Biochemist: The starting design is a 75-residue minibinder, and its target is a STAS/SEC14 domain-containing protein from Xanthomonadaceae.

Target: MSMSRVVDGPGFRIRYDGQPGYLRAHVYDGTDSLQVSMAMWRMLGEECRAVGANRLLVLEELDSTVDLADVAQVIDSMVDAGFRTVRIAFVELLDDIQGSEHGEILCLERGIIIRTFSDEDAARRWLMYGD

Starting design: SEEEKRLEALAEALNEILKKLAIDLRDAKLQMDEVPEGSEEWLRLQQKAADIGKEYVKNYKKFVAAKARLKELRQ

Structure prediction before any mutation:
Amino acid sequence: MSMSRVVDGPGFRIRYDGQPGYLRAHVYDGTDSLQVSMAMWRMLGEECRAVGANRLLVLEELDSTVDLADVAQVIDSMVDAGFRTVRIAFVELLDDIQGSEHGEILCLERGIIIRTFSDEDAARRWLMYGD
Amino acid sequence: SEEEKRLEALAEALNEILKKLAIDLRDAKLQMDEVPEGSEEWLRLQQKAADIGKEYVKNYKKFVAAKARLKELRQ
Repeated sequence: MSMSRVVDGPGFRIRYDGQPGYLRAHVYDGTDSLQVSMAMWRMLGEECRAVGANRLLVLEELDSTVDLADVAQVIDSMVDAGFRTVRIAFVELLDDIQGSEHGEILCLERGIIIRTFSDEDAARRWLMYGD
Repeated sequence: SEEEKRLEALAEALNEILKKLAIDLRDAKLQMDEVPEGSEEWLRLQQKAADIGKEYVKNYKKFVAAKARLKELRQ
């Protein structure tokens, strides 16, 4: 039986669950912003390193979105957090299509392998078996 | 000013273009999930998604430039 672990961030919480072959992170209880996103990705990177994960499923359940003009700064922080070596499936429960697809495009330009989904099962299948 | 009004309209129009491109990209990727990977249709959709992404970046750069110019004018 795997045990979940909850960690508090500055203005959000993350529930981590180790899964066969990937790390699952549920990010919740907060309002997104440039600083929240940067803190979130830093914490996610630290956890991936701590548990040796090279596949990450992020389920993001936060209010509001980051200004499009600021997203590149978030992506630079993801590079700094080591995400060029971690495959990411990103699920946004609020379904901000523009923000999620925008972030994916900029990530791919930086060598980060990421795809956005509105459905967690689809995300998991892509993370484990997709191309 | 007239320049400020023009830049606001441009930024709004670019934002609408970016929204449409994001939706089109999501749709193309969902369609790829419904066909065999490596099939002729899968390869066509993959190219379509790549083309949408390229157009997105092009328009995003214009959007950022317009927003930066507006910030300068409002100082």

How does the binder sit?

Structural biologist: Two binder helices lie against a mostly helical surface. On the first, Arg26, Lys29 and Asp33 form salt bridges with the target. On the second, Tyr56 and Tyr60 rest against target His102. Every structure and every gain, loss or tie discussed here is computed, not measured.

Biochemist: Call the best design at each step the parent sequence. Does changing its leucine 18 to lysine compromise binding?

Structural biologist: Yes, predicted binding falls sharply. Leu18, on the first helix, only grazes target Gln98, yet the lysine variant has no reliable placement. That light contact doesn't explain the loss.

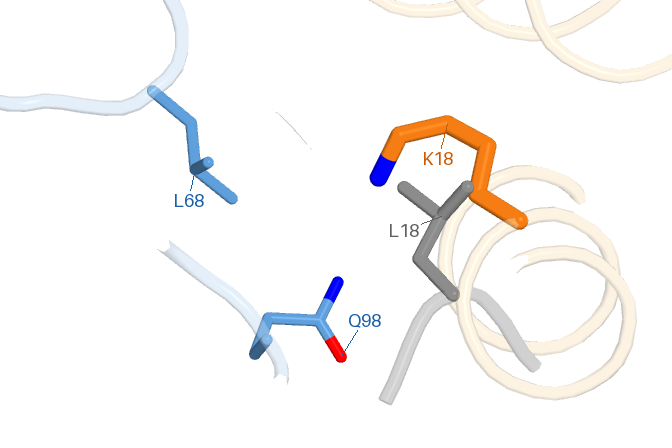
Leucine 18 to lysine, with the old side chain gray, the new one orange, and target Leu68 and Gln98 blue. Here and below, any dashes link polar atoms that lie close in one sampled model; the text counts only contacts that most of the models share.

Biochemist: Does leucine 25 to aspartate leave binding unchanged?

Structural biologist: Yes, roughly, in the prediction. Leu25 lies against target Glu101 and Ile105, whereas the aspartate meets target Ser33 in a different pose. The tie therefore says little about aspartate at the original site, and the leucine stays.

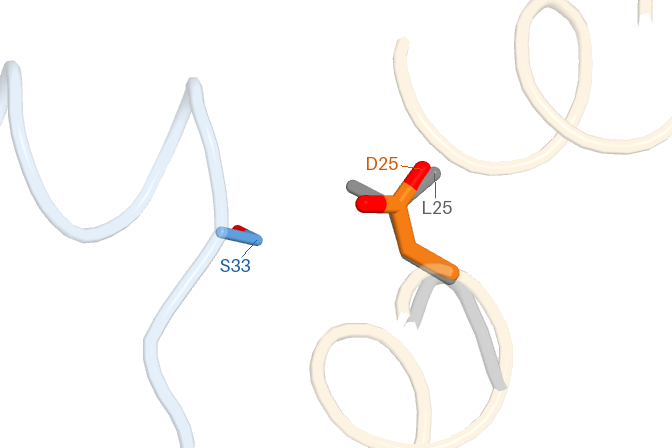
Leucine 25 to aspartate beside target Ser33, with the old binder laid onto the new pose.

Biochemist: How would leucine 18 to tyrosine change engagement with the target?

Structural biologist: It greatly weakens predicted engagement. The light touch on target Gln98 gives way to an uncertain pose. Since both a charged and a bulky aromatic replacement fare badly, I infer that this position prefers a modest aliphatic side chain.

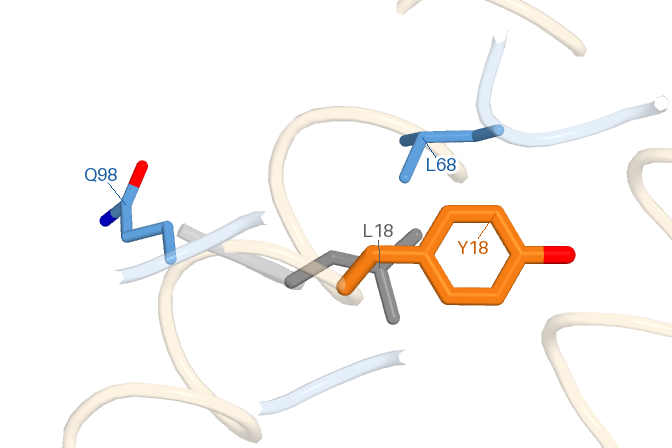
Leucine 18 to tyrosine, with target Leu68 and Gln98.

Biochemist: Characterise the effect of alanine 65 to arginine.

Structural biologist: Neutral: modelled binding is about the same. Neither side chain makes a lasting target contact from this spot on the second helix, and the alanine stays.

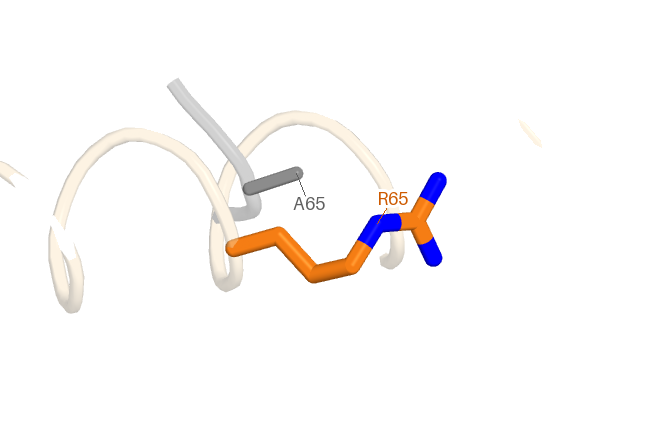
Alanine 65 to arginine, with no target residue near enough to draw.

Biochemist: Consider tyrosine 56 to tryptophan with tyrosine 60 to glycine. Does this step raise, lower or preserve binding?

Structural biologist: It lowers predicted binding. Tyr56 hydrogen-bonds to target His102 and touches Ile105, while Tyr60 covers target His102 and Leu106 and bonds to the Leu68 backbone. The variant cannot be placed confidently. Glycine removes a ring and may loosen the helix, but either substitution could be responsible.

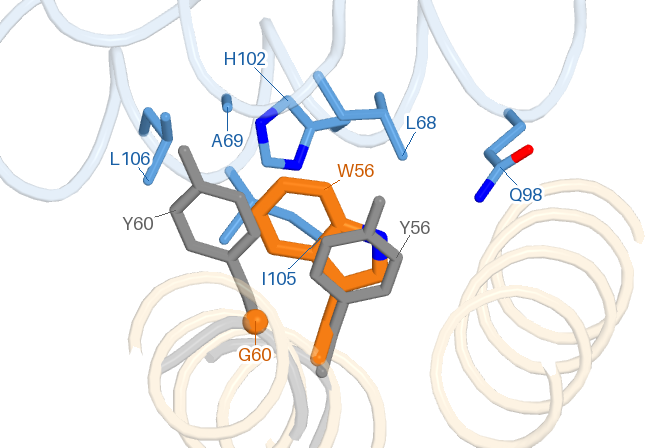
Tyrosine 56 to tryptophan and tyrosine 60 to glycine, laid onto the earlier pose near target Leu68, His102, Ile105 and Leu106.

Biochemist: Compared with the parent sequence, does isoleucine 23 to tyrosine improve binding?

Structural biologist: Yes, predicted binding improves, and the tyrosine is carried forward. Isoleucine scarcely reaches target Ile97 from the first helix, but the larger ring settles against it. That hydrophobic contact plausibly outweighs the loss of binder Tyr60's hydrogen bond to the target Leu68 backbone.

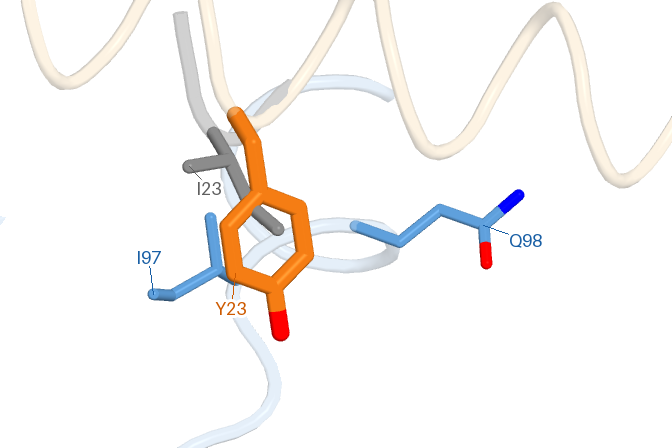
Isoleucine 23 to tyrosine, with target Ile97 and Gln98.

Biochemist: Does lysine 29 to serine with tyrosine 60 to serine compromise binding?

Structural biologist: Yes, severely in the model, with no dependable pose. Lys29 pairs with target Glu101 and Glu104, and Tyr60 contacts target His102 and Leu106. Serine offers neither the charge nor the surface, though the two effects can't be separated.

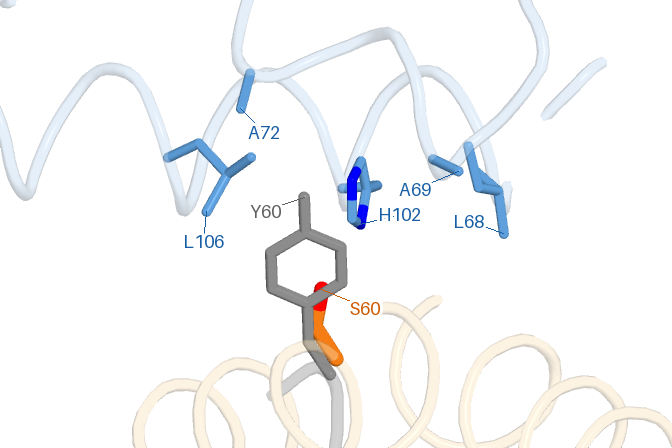
Tyrosine 60 to serine, laid onto the earlier pose near target Leu68, His102 and Leu106.

Biochemist: Does lysine 29 to arginine with glutamate 37 to alanine leave binding unchanged?

Structural biologist: No, computed binding goes up, and both join the parent sequence. Arginine keeps the bridge to target Glu104, loses the one to Glu101, and leans on target Arg115 despite their like charges. In the binder's loop, alanine removes a negative charge beside target Asp131, possibly easing repulsion. Binder Arg26 also gains hydrogen bonds to target Thr116 and Ser118. Neither substitution can take sole credit.

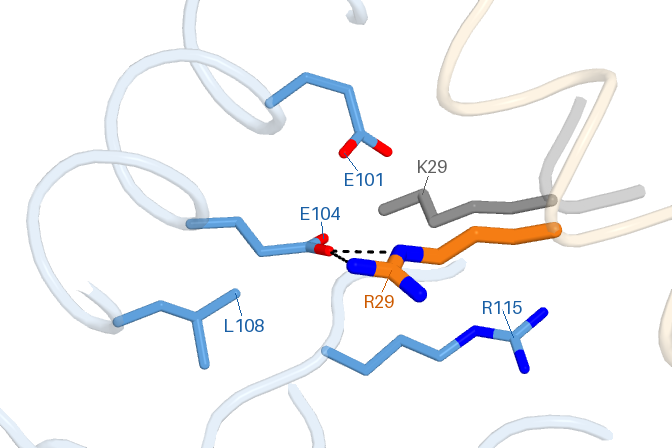
Lysine 29 to arginine, with target Glu101, Glu104, Leu108 and Arg115.

Biochemist: How would aspartate 33 to isoleucine change engagement?

Structural biologist: It weakens predicted engagement drastically. Asp33 forms a salt bridge with target Arg115, which isoleucine cannot do, and no convincing pose remains. This suggests the charge pair is an anchor.

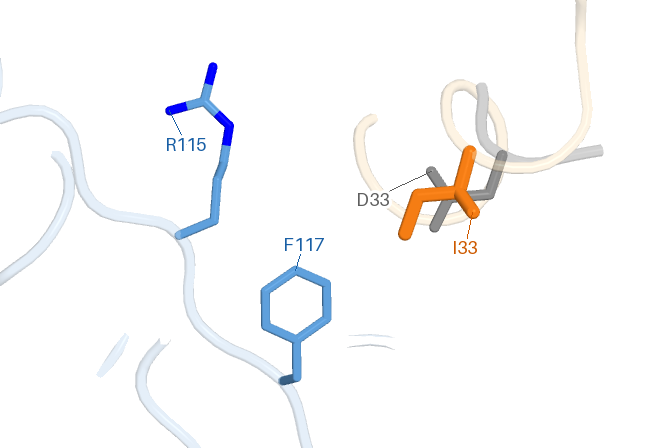
Aspartate 33 to isoleucine, with target Arg115 and Phe117.

Biochemist: Characterise arginine 29 to glutamine with aspartate 33 to proline.

Structural biologist: Very unfavourable: modelled binding suffers badly. The bridges to target Glu104 and Arg115 vanish, and proline may distort the helix. The binder shifts, gaining contacts through its second helix while its first loses some with target Gln98 and Glu101.

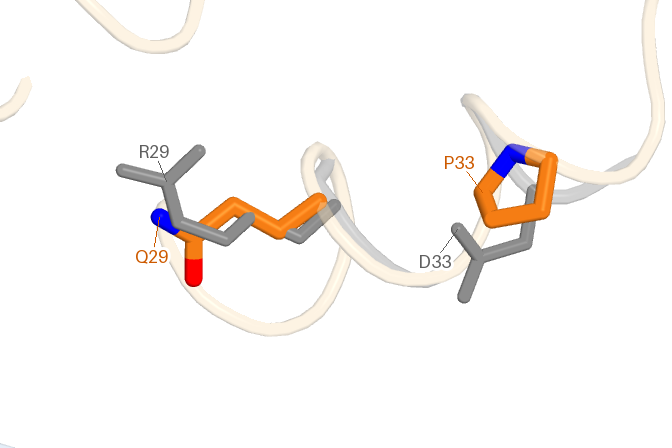
Arginine 29 to glutamine and aspartate 33 to proline, with the old binder laid onto the new pose and no target residue near enough to draw.

Biochemist: Consider alanine 37 to histidine with tyrosine 56 to histidine. Is binding raised, lowered or preserved?

Structural biologist: Lowered, by prediction. His37 hydrogen-bonds to target Asp131, and His56 keeps the tyrosine's contacts while adding target Leu106. But the pose shifts: binder Tyr60 gains contacts, while Asn15 and Lys19 leave target Gln98, and Ala22 leaves target Glu101. The trade appears to cost more than it brings.

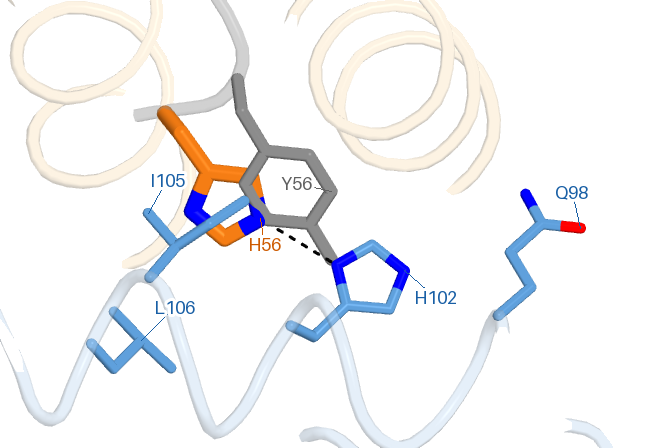
Tyrosine 56 to histidine, with target Gln98, His102, Ile105 and Leu106.

Biochemist: Against the parent sequence, does tyrosine 56 to tryptophan alone improve binding?

Structural biologist: No, predicted binding declines. Tryptophan holds target His102 and Ile105 and adds Leu106, yet the same first-helix contacts disappear. As with histidine, a different ring here may favour the second helix at the first's expense.

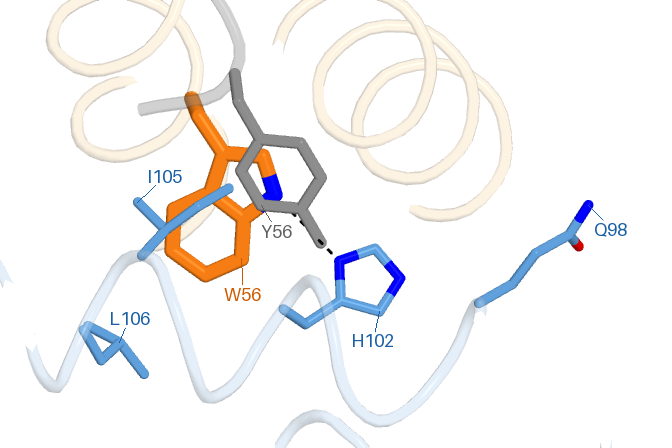
Tyrosine 56 to tryptophan, with target Gln98, His102, Ile105 and Leu106.

Biochemist: Does alanine 37 to valine compromise binding?

Structural biologist: No, it is predicted to roughly match the parent sequence. Both uncharged side chains merely brush target Asp131, and alanine is retained.

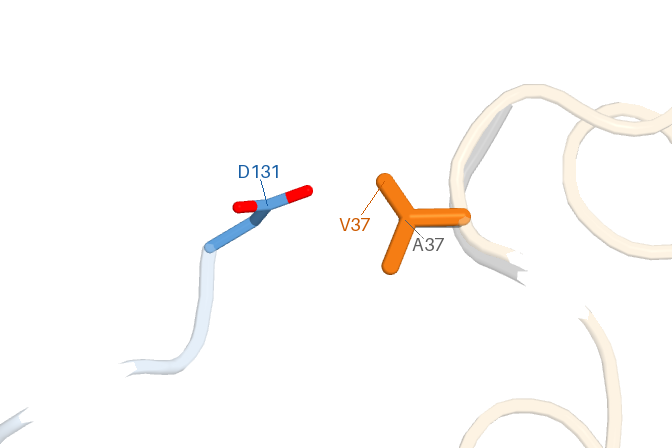
Alanine 37 to valine, with target Asp131.

Biochemist: Does arginine 29 to glutamate with tyrosine 56 to methionine leave binding unchanged?

Structural biologist: No, computed binding drops steeply, and the pose becomes uncertain. Glutamate would put a negative charge by target Glu104, formerly arginine's partner, and methionine lacks the ring and hydroxyl that tyrosine offers target His102. Either could contribute.

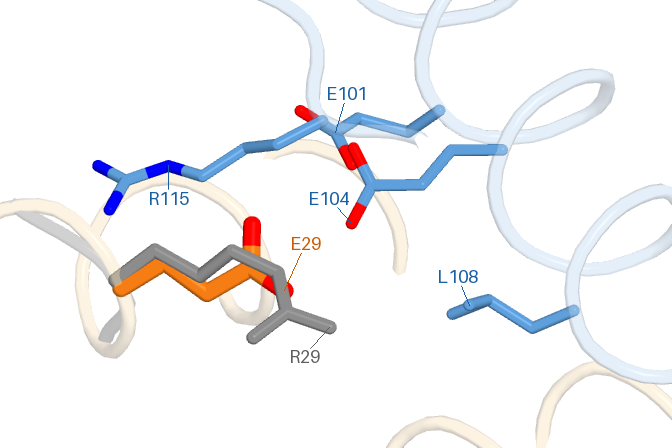
Arginine 29 to glutamate, laid onto the earlier pose near target Glu101, Glu104 and Arg115.

Biochemist: How would leucine 25 to tyrosine change engagement?

Structural biologist: It strengthens predicted engagement and is kept. Tyrosine retains target Glu101 and Ile105 and also reaches Glu104. Elsewhere the binder gains contacts with target His102, Leu106 and Leu68 while losing some with Gln98 and Ile97. Broader coverage of the target helix may explain the gain.

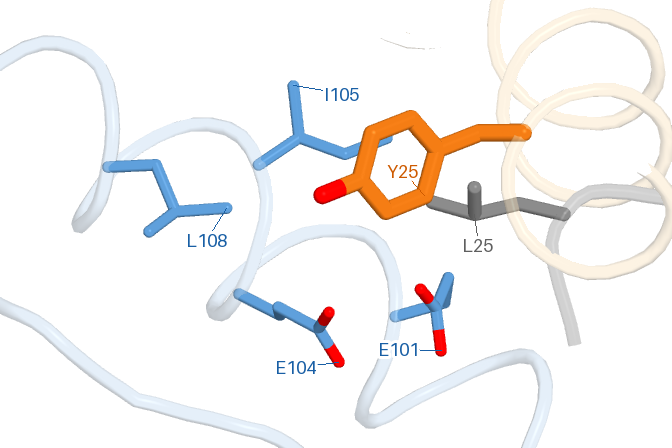
Leucine 25 to tyrosine, with target Glu101, Glu104, Ile105 and Leu108.

Biochemist: Characterise arginine 29 to lysine with tyrosine 56 to alanine.

Structural biologist: Favourable: predicted binding improves, and both are carried forward. Lysine rests against target Arg115, where arginine was just a nearby like charge. Alanine keeps target Ile105 but gives up His102 and Leu106. Meanwhile binder Leu18's backbone bonds to target His102, and binder Asn15 regains target Gln98. Removing the ring may let the first helix settle, but this step doesn't isolate that effect.

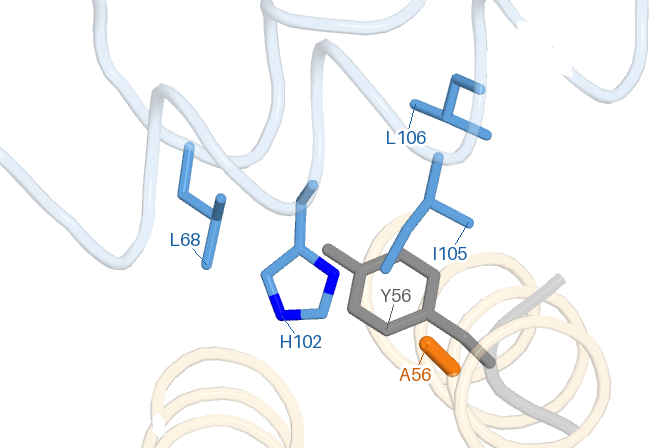
Tyrosine 56 to alanine, with target Leu68, His102, Ile105 and Leu106.

Biochemist: Which design ranks best overall?

Structural biologist: That one, with predicted binding far better than the start's. It differs by Tyr23, Tyr25, Ala37 and Ala56.

Final design: SEEEKRLEALAEALNEILKKLAYDYRDAKLQMDEVPAGSEEWLRLQQKAADIGKEAVKNYKKFVAAKARLKELRQ

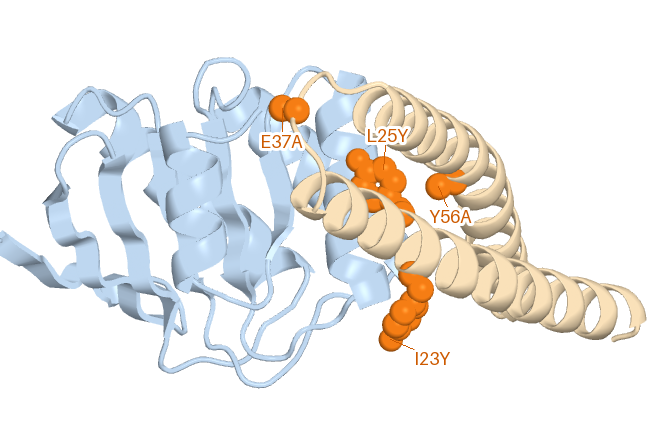
The final complex, with the target pale blue, the binder pale orange, and side chains that differ from the start as orange spheres.

Biochemist: What does this target want from a binder?

Structural biologist: On the first helix, the predictions favour Leu18 against target Leu68 and His102, Tyr23 on target Ile97, and Tyr25 across target Glu104 and Ile105. The best model also pairs Asn15 with target Gln98, Arg26 with target Asp95 and Glu101, and Asp33 with target Arg115, and keeps position 29 positive. On the second helix, Tyr60 fits against target Leu68, Ala72 and Leu106 and bonds to nearby backbone. Alanine suits position 56, at least alongside Lys29, and a small neutral residue suits loop position 37.

The predictions disfavour lysine or tyrosine at 18, tryptophan at 56, and losing the acid at 33. On the weaker evidence of paired substitutions, they also argue against removing the positive charge at 29 or the ring at 60.